A phenylalanine near the C-terminal end of the target chain is the most distinctive feature of this site: an exposed aromatic ring, set in a loop, that several parts of the binder reach at once. The target is a bacterial cupin domain-containing protein, a member of a large family built on a barrel-like fold. The binder is a nanobody, changed one residue at a time. Everything here, structures and effects alike, is computed, and no laboratory binding measurement enters the account.

Target sequence: MSTTRIFSSSNFLQPTTEGEPIRSVVTESKDATVVAWIVNSGQEIPAHFHPYGQDTWTILSGQGEYYLDAAGTRTAIASGDVVVAPIGCVHGVVNDGDEPLIFISVVSPAEAGYQRIASEDAYHFACK
Starting nanobody, the first reference: QVQLQESGGGLVQAGGSLRLSCAASGSTPRFFFMGWYRQAPGKEREQVAGIRIGGNTAYADSVKGRFTISRDNDTVYLQMNSLKPEDTAVYYCAAKAVPPNNPGTYTEYWGQGTQVTVSS

Predicted complex (target, then binder):
Amino acid sequence: MSTTRIFSSSNFLQPTTEGEPIRSVVTESKDATVVAWIVNSGQEIPAHFHPYGQDTWTILSGQGEYYLDAAGTRTAIASGDVVVAPIGCVHGVVNDGDEPLIFISVVSPAEAGYQRIASEDAYHFACK
Amino acid sequence: QVQLQESGGGLVQAGGSLRLSCAASGSTPRFFFMGWYRQAPGKEREQVAGIRIGGNTAYADSVKGRFTISRDNDTVYLQMNSLKPEDTAVYYCAAKAVPPNNPGTYTEYWGQGTQVTVSS
């Protein structure tokens, strides 16, 4: 049984046969959206950014290659990592491993917006 | 309901400087991007400089080191130094915002333009 403030992540990690990453909202307020993600082997969350907010990932299990920019710079992430994309910073992930990549995402504020990277938008926006 | 108004254009000799300003008015949404574009006669409009809400900037290669973009709320500035005749163009202010209930898209807002003429 859950309360309004305590959530079991296992209740939001429903297996599926779909070819796209699984996104399940755990809880949401104006201050943040908390999301559980499953990125299965070979799946990708494409490069994107949040125009008005930050996206913080806590990696629960698995591994992947995290995108640091739109130019193909990547770094490995794994269980136990906390990974932060500050406001306006490009991020994403591909799971090139054999096991599901599972993480909790906190987007803050909740209405942070979402923009995929188009080729003409990819130039020279530095992220610090 | 959103209006972008440029100012600061004019005639200047090569090597000189100008500072463009663009102020947004009306029912302004929260712009995640503001920037400057320019169009010379007979050419396509090109991006000159942009700035995102987190302070990230981008510049066209042709203006790097000479132009500096900055932003204060809904006003964006372009400091143009070491001006060259090839910088002659109409300069347009632009802004982008995510429309309500339609993430993954954006609305573009444009000013009417201000003429910059650099004489040799």
């Amino acid at each position: 049984m859950s309360t309004t403030r305590i959530f079991s992540s296992s209740n939001f990690l429903q297996p599926t046969t779909e070819g796209e990453p699984i996104r399940s909202v755990v809880t949401e307020s104006k201050d943040a959206t908390v999301v559980a993600w499953i990125v299965n082997s070979g799946q990708e969350i494409p490069a994107h950014f949040h125009p008005y907010g930050q996206d913080t990932w806590t990696i629960l299990s698995g591994q992947g290659e995290y995108y640091l920019d739109a130019a193909g710079t990547r770094t490995a992430i794994a269980s136990g990592d906390v990974v932060v994309a500050p406001i306006g910073c490009v991020h994403g992930v591909v799971n090139d491993g054999d096991e599901p990549l599972i993480f909790i995402s906190v987007v803050s504020p909740a209405e942070a917006g979402y923009q995929r990277i188009a080729s003409e938008d990819a130039y020279h926006f530095a992220c610090k | 309901q959103v209006q972008l108004q440029e100012s600061g254009g004019g005639l200047v000799q090569a090597g000189g400087s100008l500072r463009l300003s663009c102020a947004a008015s009306g029912s302004t949404p929260r712009f995640f991007f503001m920037g400057w574009y320019r169009q010379a006669p007979g050419k396509e409009r090109e991006q000159v400089a942009g700035i995102r809400i987190g302070g990230n900037t981008a510049y066209a290669d042709s203006v790097k080191g000479r132009f500096t973009i900055s932003r204060d709320n809904d006003t964006v500035y372009l400091q143009m130094n070491s001006l060259k005749p090839e910088d002659t163009a109409v300069y347009y202010c632009a802004a982008k915002a995510v429309p309500p209930n339609n993430p993954g898209t954006y609305t573009e807002y444009w000013g009417q333009g201000t003429q910059v003429t650099v004489s040799s």

Residues are numbered sequentially along each chain. The phenylalanine is F125 of the target, and its surroundings are all loops: F49, P51 and Y52; I87 to C89; G113 to Q115; and D121 to K128. In the starting model, F33, R52, N56 and A58 of the nanobody pack on F125. F32 lies across F49, P51, Y52 and Q115, while R30 and V98 pack on Y52 and hydrogen-bond to it through their backbones. The N56 side chain hydrogen-bonds to the backbone of A126, and K96 forms a salt bridge with D121.

### Mutant 1: G to N at position 50

This CDR2 mutation ranks far below the reference, which stays unchanged. G50 has only slight contact with the target's F125, and the placement of N50 is too uncertain to interpret. One possible reason is that a side chain of this size is poorly accommodated where glycine has none, but the model cannot confirm it.

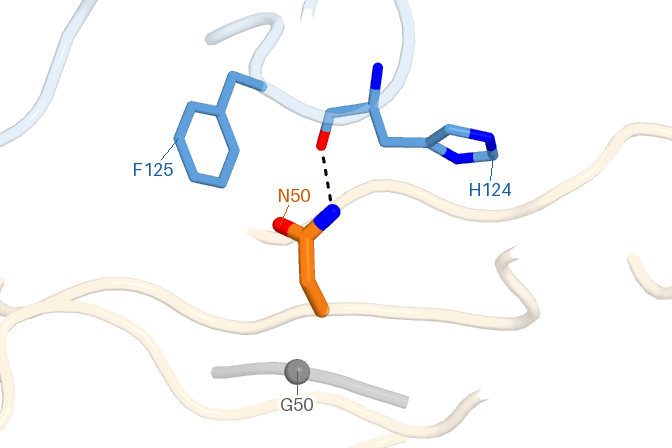
The G to N mutation at position 50, with the old side chain in gray, the new one in orange and target residues H124 and F125 in blue. Throughout, dashed lines are the polar contacts of just the one model drawn; the text follows the consensus of the predictions, so the two can differ.

### Mutant 2: R to G at position 52

Predicted affinity falls with this mutation, also in CDR2, and the reference is kept. R52 packs on F49 and F125 of the target. Glycine has no side chain with which to replace that packing, which probably accounts for the drop, although the modelled position of G52 is not reliable enough to show what remains.

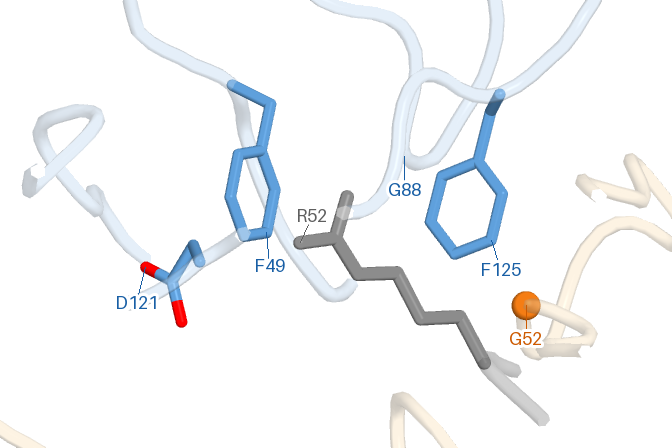
The R to G mutation at position 52, shown with target residues F49, G88, D121 and F125.

### Mutant 3: R to L at position 52

The modelled interaction gets stronger, and L52 enters the reference. Where R52 packs on F49 and F125, L52 packs on G88 and F125. Elsewhere, the N56 side chain moves its hydrogen bond from the backbone of A126 to that of G88, and the backbone pairing between the nanobody's G104 and the target's Y114 is lost. An uncharged, greasy side chain plausibly suits the neighbourhood of F125 better than a charged one.

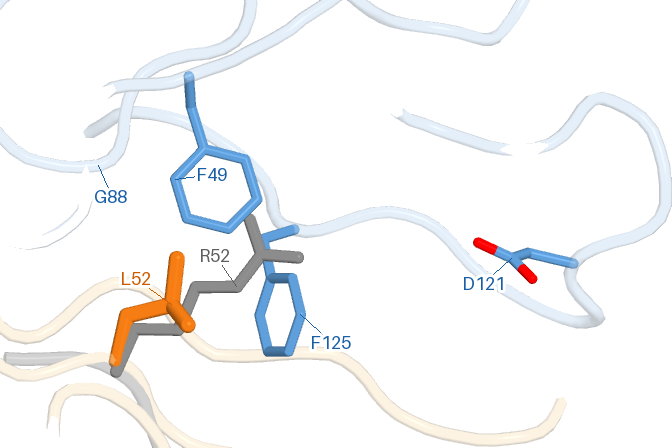
The R to L mutation at position 52, shown with target residues F49, G88, D121 and F125.

### Mutant 4: Y to S at position 106

This CDR3 mutation scores above the reference and is carried forward, so the reference now holds L52 and S106. Neither Y106 nor S106 makes more than slight contact with the target's Q115, so the local contacts do not explain the gain. The differences lie elsewhere: N56 packs on F125 again and returns its hydrogen bond to the backbone of A126, giving up the one to G88 and its packing on A126, while P103 forms a backbone pairing with Y114. These shifts may contribute, but the model does not show how position 106 would cause them.

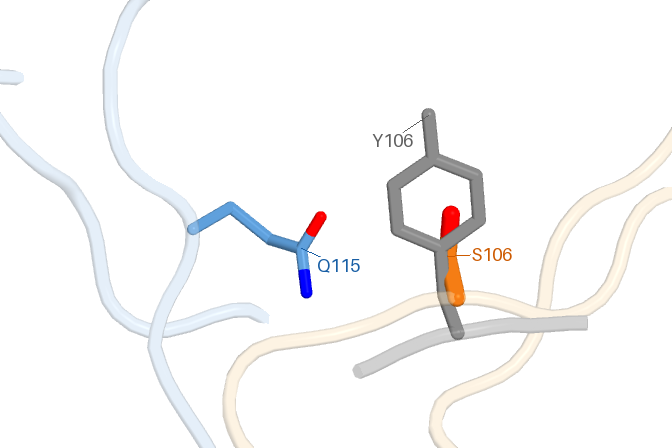
The Y to S mutation at position 106, shown with target residue Q115.

### Mutant 5: T to Y at position 105

Predicted affinity falls steeply, and the reference does not change. The backbone of T105 hydrogen-bonds to the target's Q115; Y105 loses that bond and only grazes the same residue. F32 also stops packing on Q115, N56 no longer packs on F125, and the P103 pairing with Y114 disappears. Tyrosine's bulk is a likely cause of the disruption.

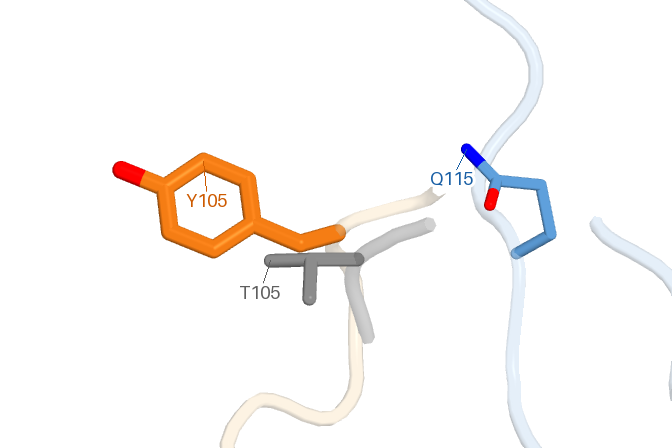
The T to Y mutation at position 105, shown with target residue Q115.

### Mutant 6: V to P at position 98

This mutant ranks far lower than the reference, which is retained. V98, in CDR3, packs on P51 and Y52 and hydrogen-bonds to Y52 through its backbone. P98 keeps only a faint contact with Y52. The backbone pairing to Y114 also passes from P103 to G104. Proline restricts the backbone, so it may be a poor fit where the backbone itself takes part in binding.

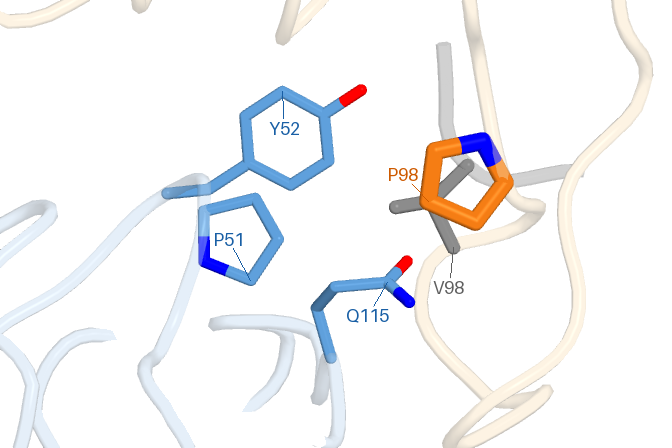
The V to P mutation at position 98, shown with target residues P51, Y52 and Q115.

### Mutant 7: N to T at position 56

The modelled interaction becomes much weaker, and N56 stays in the reference. T56 still packs on F125 but loses the side-chain hydrogen bond to the backbone of A126. Two backbone pairings go as well: T57 with A126, and P103 with Y114. Threonine is polar too, so polarity alone does not seem to be enough here; its shorter side chain may not replace asparagine's reach.

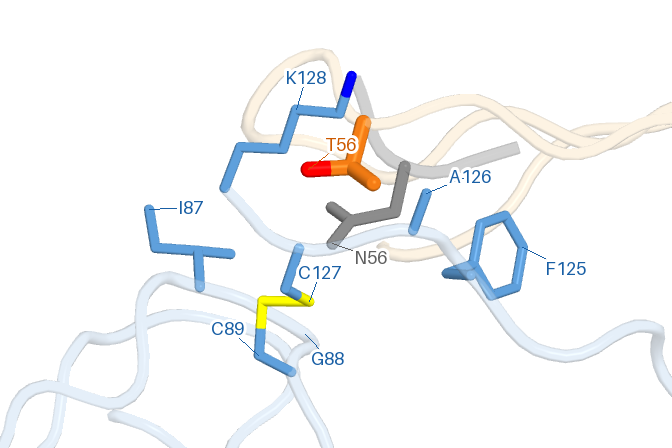
The N to T mutation at position 56, shown with target residues including G88, F125, A126 and C127.

### Mutant 8: N to V at position 56

Again the mutant scores far below the reference, and nothing is carried forward. V56 packs on F125 and adds C127, but it cannot make a side-chain hydrogen bond to the backbone of A126. The T57 and P103 backbone pairings are lost too. New hydrogen bonds to Y123, from the backbone of W36 and the side chain of Q47, do not offset the predicted loss. Extra greasy contact appears to be a poor exchange for the asparagine's polar one.

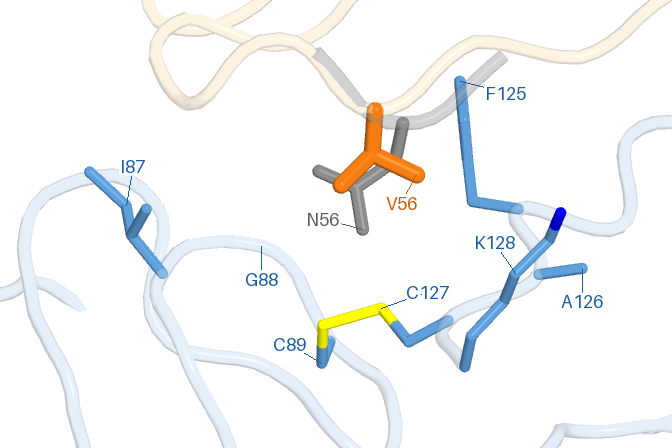
The N to V mutation at position 56, shown with target residues including G88, F125, A126 and C127.

### Mutant 9: L to E at position 52

Predicted affinity drops sharply, and L52 remains. In the reference, L52 packs on G88 and F125. The model does not place E52 with confidence, so its contacts cannot be read. A negative charge is probably unwelcome beside the aromatic ring of F125.

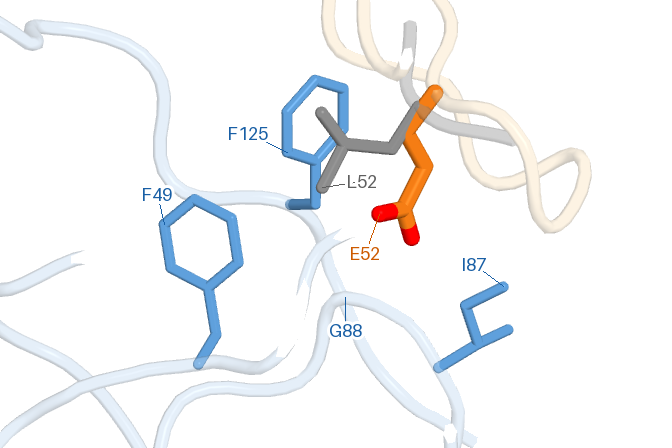
The L to E mutation at position 52, shown with target residues F49, I87, G88 and F125.

### Mutant 10: T to G at position 105

This mutant ranks higher and becomes the reference, which now holds L52, G105 and S106. The backbone hydrogen bond to Q115 is present with either residue, which suggests that the threonine side chain is not needed. The contacts do not show why its removal should help.

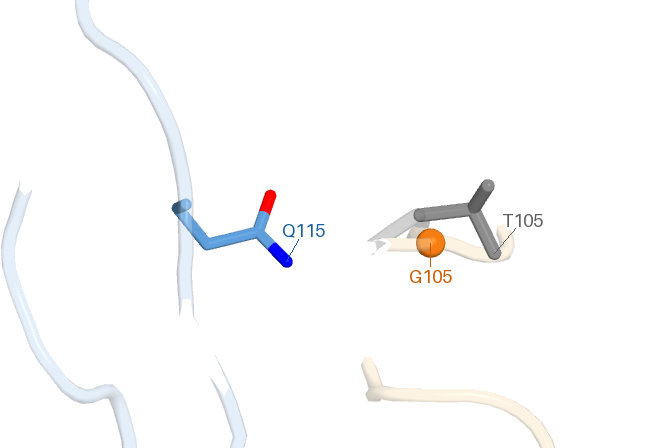
The T to G mutation at position 105, shown with target residue Q115.

### Mutant 11: L to R at position 52

The modelled interaction gets far weaker, so the reference stands. L52 now packs on F49, G88 and F125. R52 keeps F49 and F125 and hydrogen-bonds to the backbone of G88, and I53 gains packing on Y52, yet the Q47 side chain loses its hydrogen bond to the backbone of A122. Arginine's charge is again a plausible handicap in this largely nonpolar spot, even with an added hydrogen bond.

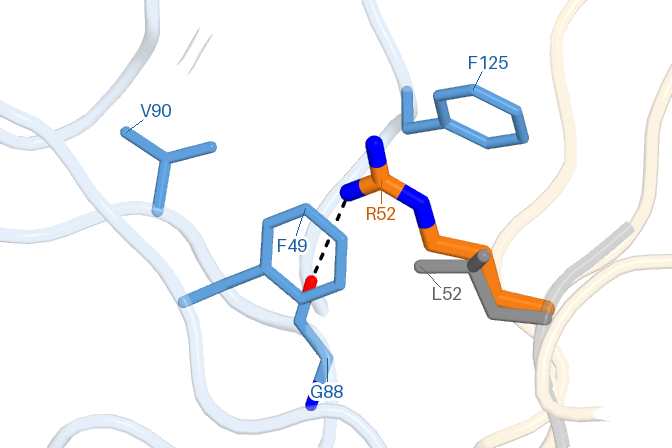
The L to R mutation at position 52, shown with target residues F49, G88, V90 and F125.

### Mutant 12: F to N at position 33

Predicted affinity falls by a large margin, and F33 is kept. Both residues, in CDR1, pack on F125, but asparagine is polar and has no aromatic ring, so it is probably the poorer partner for a phenylalanine. Other contacts go too: F32 no longer packs on Q115, and Q47 loses both its packing on A122 and its hydrogen bond to that residue's backbone.

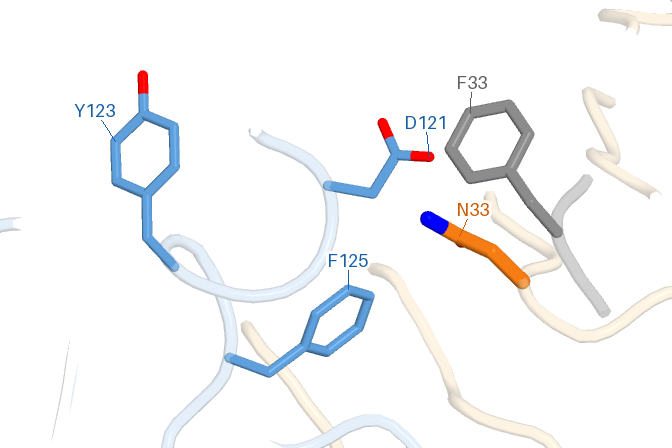
The F to N mutation at position 33, shown with target residues D121, Y123 and F125.

### Mutant 13: L to M at position 52

This mutant scores far below the reference, and leucine stays. M52 packs on the same three target residues as L52: F49, G88 and F125. Both side chains are nonpolar and similar in size, and the contacts leave the large drop unexplained.

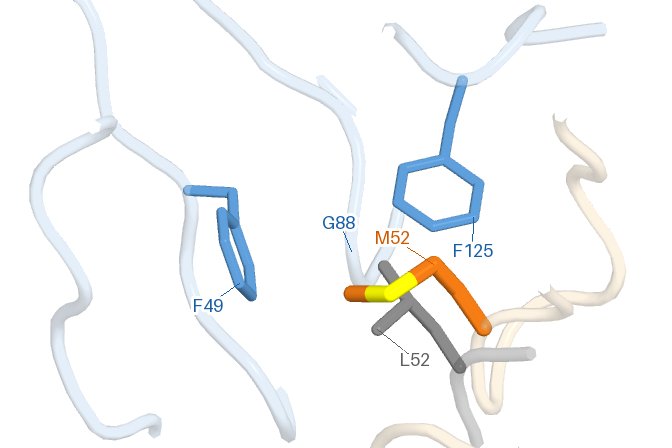
The L to M mutation at position 52, shown with target residues F49, G88 and F125.

### Mutant 14: R to G at position 30

The mutant ranks lower, and R30 is retained. In CDR1, R30 packs on Y52 and hydrogen-bonds to it through the backbone. G30 keeps the backbone bond but has no side chain to pack on the tyrosine, a loss that probably accounts for the decline.

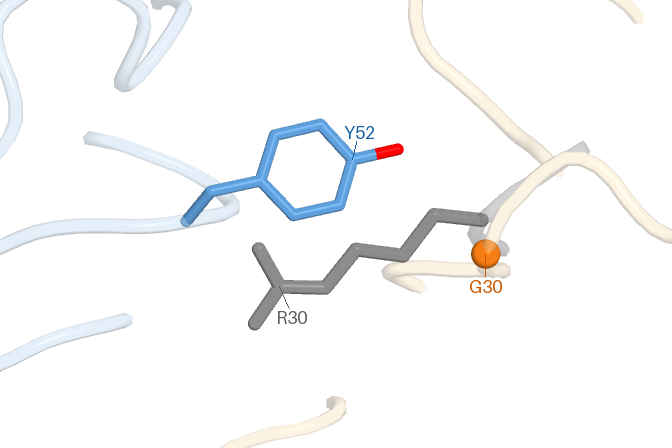
The R to G mutation at position 30, shown with target residue Y52.

### Mutant 15: V to D at position 98

The predicted interaction weakens greatly, leaving the reference as it was. V98 packs on P51 and Y52 and bonds to Y52 through its backbone; D98 only skims Y52. I53 shifts its packing from I87 to Y52, P99 picks up P51 and Y52, and the backbone bonds from P103 to Y114 and from G105 to Q115 vanish. A charged side chain is likely a poor substitute for a greasy one against proline and tyrosine.

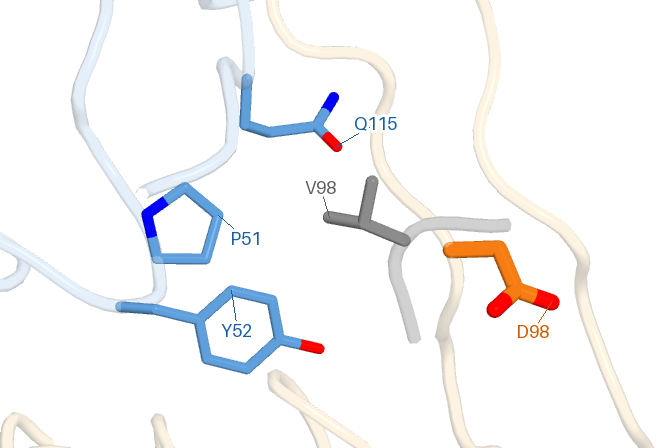
The V to D mutation at position 98, shown with target residues P51, Y52 and Q115.

### Mutant 16: L to Y at position 52

Here too the mutant ranks far below the reference, which keeps L52. No reliable placement of Y52 emerges, so its contacts with F49, G88 and F125 cannot be compared with leucine's. Tyrosine's larger, partly polar ring may fit less well, though this remains a guess.

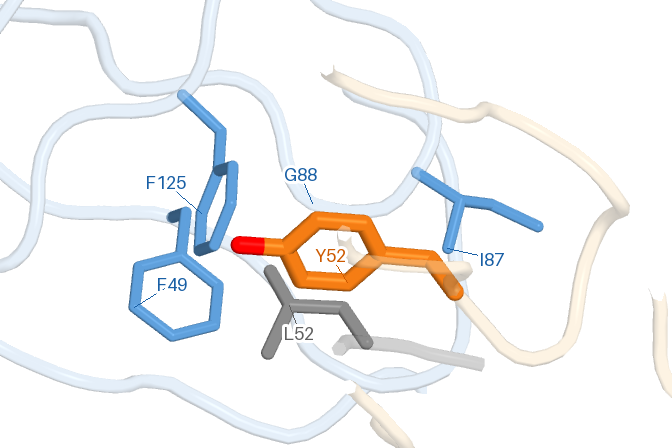
The L to Y mutation at position 52, shown with target residues F49, I87, G88 and F125.

### Mutant 17: G to Y at position 104

Predicted affinity is essentially unchanged, and the mutation is not carried forward. G104, in CDR3, has slight contact with Y114 and Q115, whereas Y104 packs on Y114. Meanwhile L52 stops packing on F49. The gain and the loss may roughly cancel.

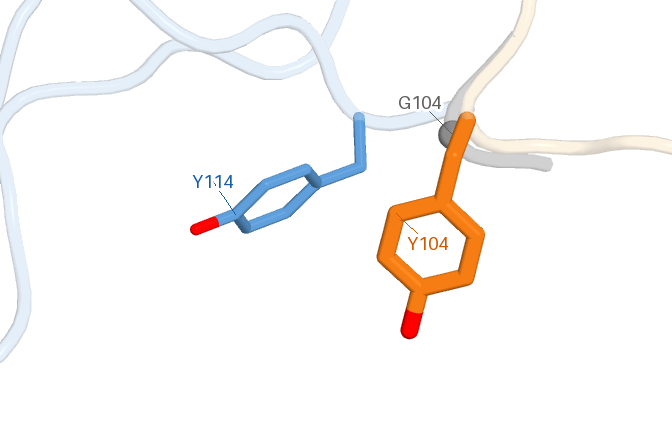
The G to Y mutation at position 104, shown with target residue Y114.

### Mutant 18: G to F at position 50

The modelled interaction is much weaker, and G50 stays. Glycine makes only slight contact with Y123 and F125, and the position of F50 is not confidently modelled. Phenylalanine's bulk may be hard to accommodate here, but no contact confirms it.

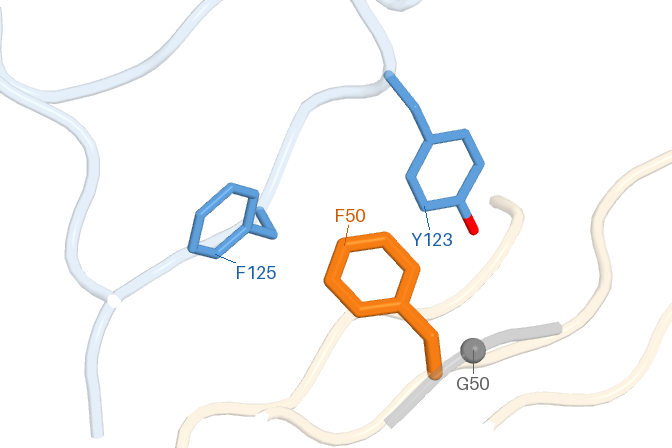
The G to F mutation at position 50, shown with target residues Y123 and F125.

### The final reference and what the target favors

The best design is the reference set by mutant 10, with R52L, T105G and Y106S together. It ranks far above the starting nanobody by prediction, and its interface is modelled with confidence.

Final nanobody: QVQLQESGGGLVQAGGSLRLSCAASGSTPRFFFMGWYRQAPGKEREQVAGILIGGNTAYADSVKGRFTISRDNDTVYLQMNSLKPEDTAVYYCAAKAVPPNNPGGSTEYWGQGTQVTVSS

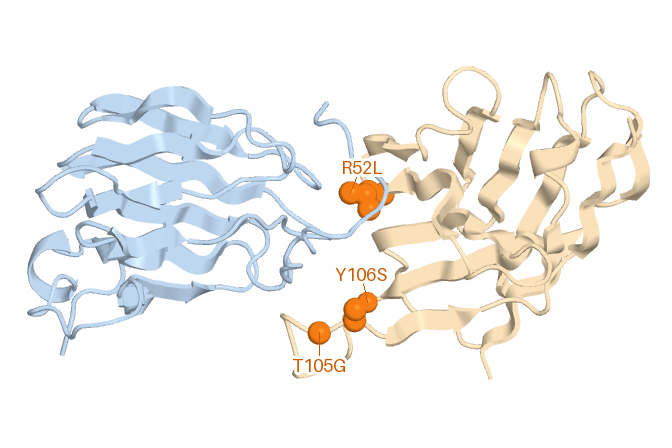
The whole final complex, with the target in pale blue, the nanobody in pale orange and the side chains that differ from the start as orange spheres.

The predictions favor a binder that surrounds F125 with mostly nonpolar side chains and secures the neighbouring loops with hydrogen bonds. Position 52 is the most thoroughly tested: leucine is preferred to arginine, glycine, glutamate, methionine and tyrosine, although the failure of methionine shows that greasiness alone is not the rule. Position 33 favors phenylalanine over asparagine, the one alternative tried.

At position 56, asparagine is favored for combining packing on F125 with a side-chain hydrogen bond to the backbone of A126; neither threonine nor valine keeps both. Around Y52, the predictions favor valine at position 98, where proline and aspartate lose packing and the backbone bond, and arginine rather than glycine at position 30.

Near Q115, position 105 seems to need its backbone more than a side chain: glycine is favored, threonine is tolerated and tyrosine is best avoided. Serine is preferred to tyrosine at position 106, for reasons the contacts leave open. Position 104 accepts glycine or tyrosine about equally. Position 50 is best left as glycine, since both asparagine and phenylalanine are predicted to be costly there.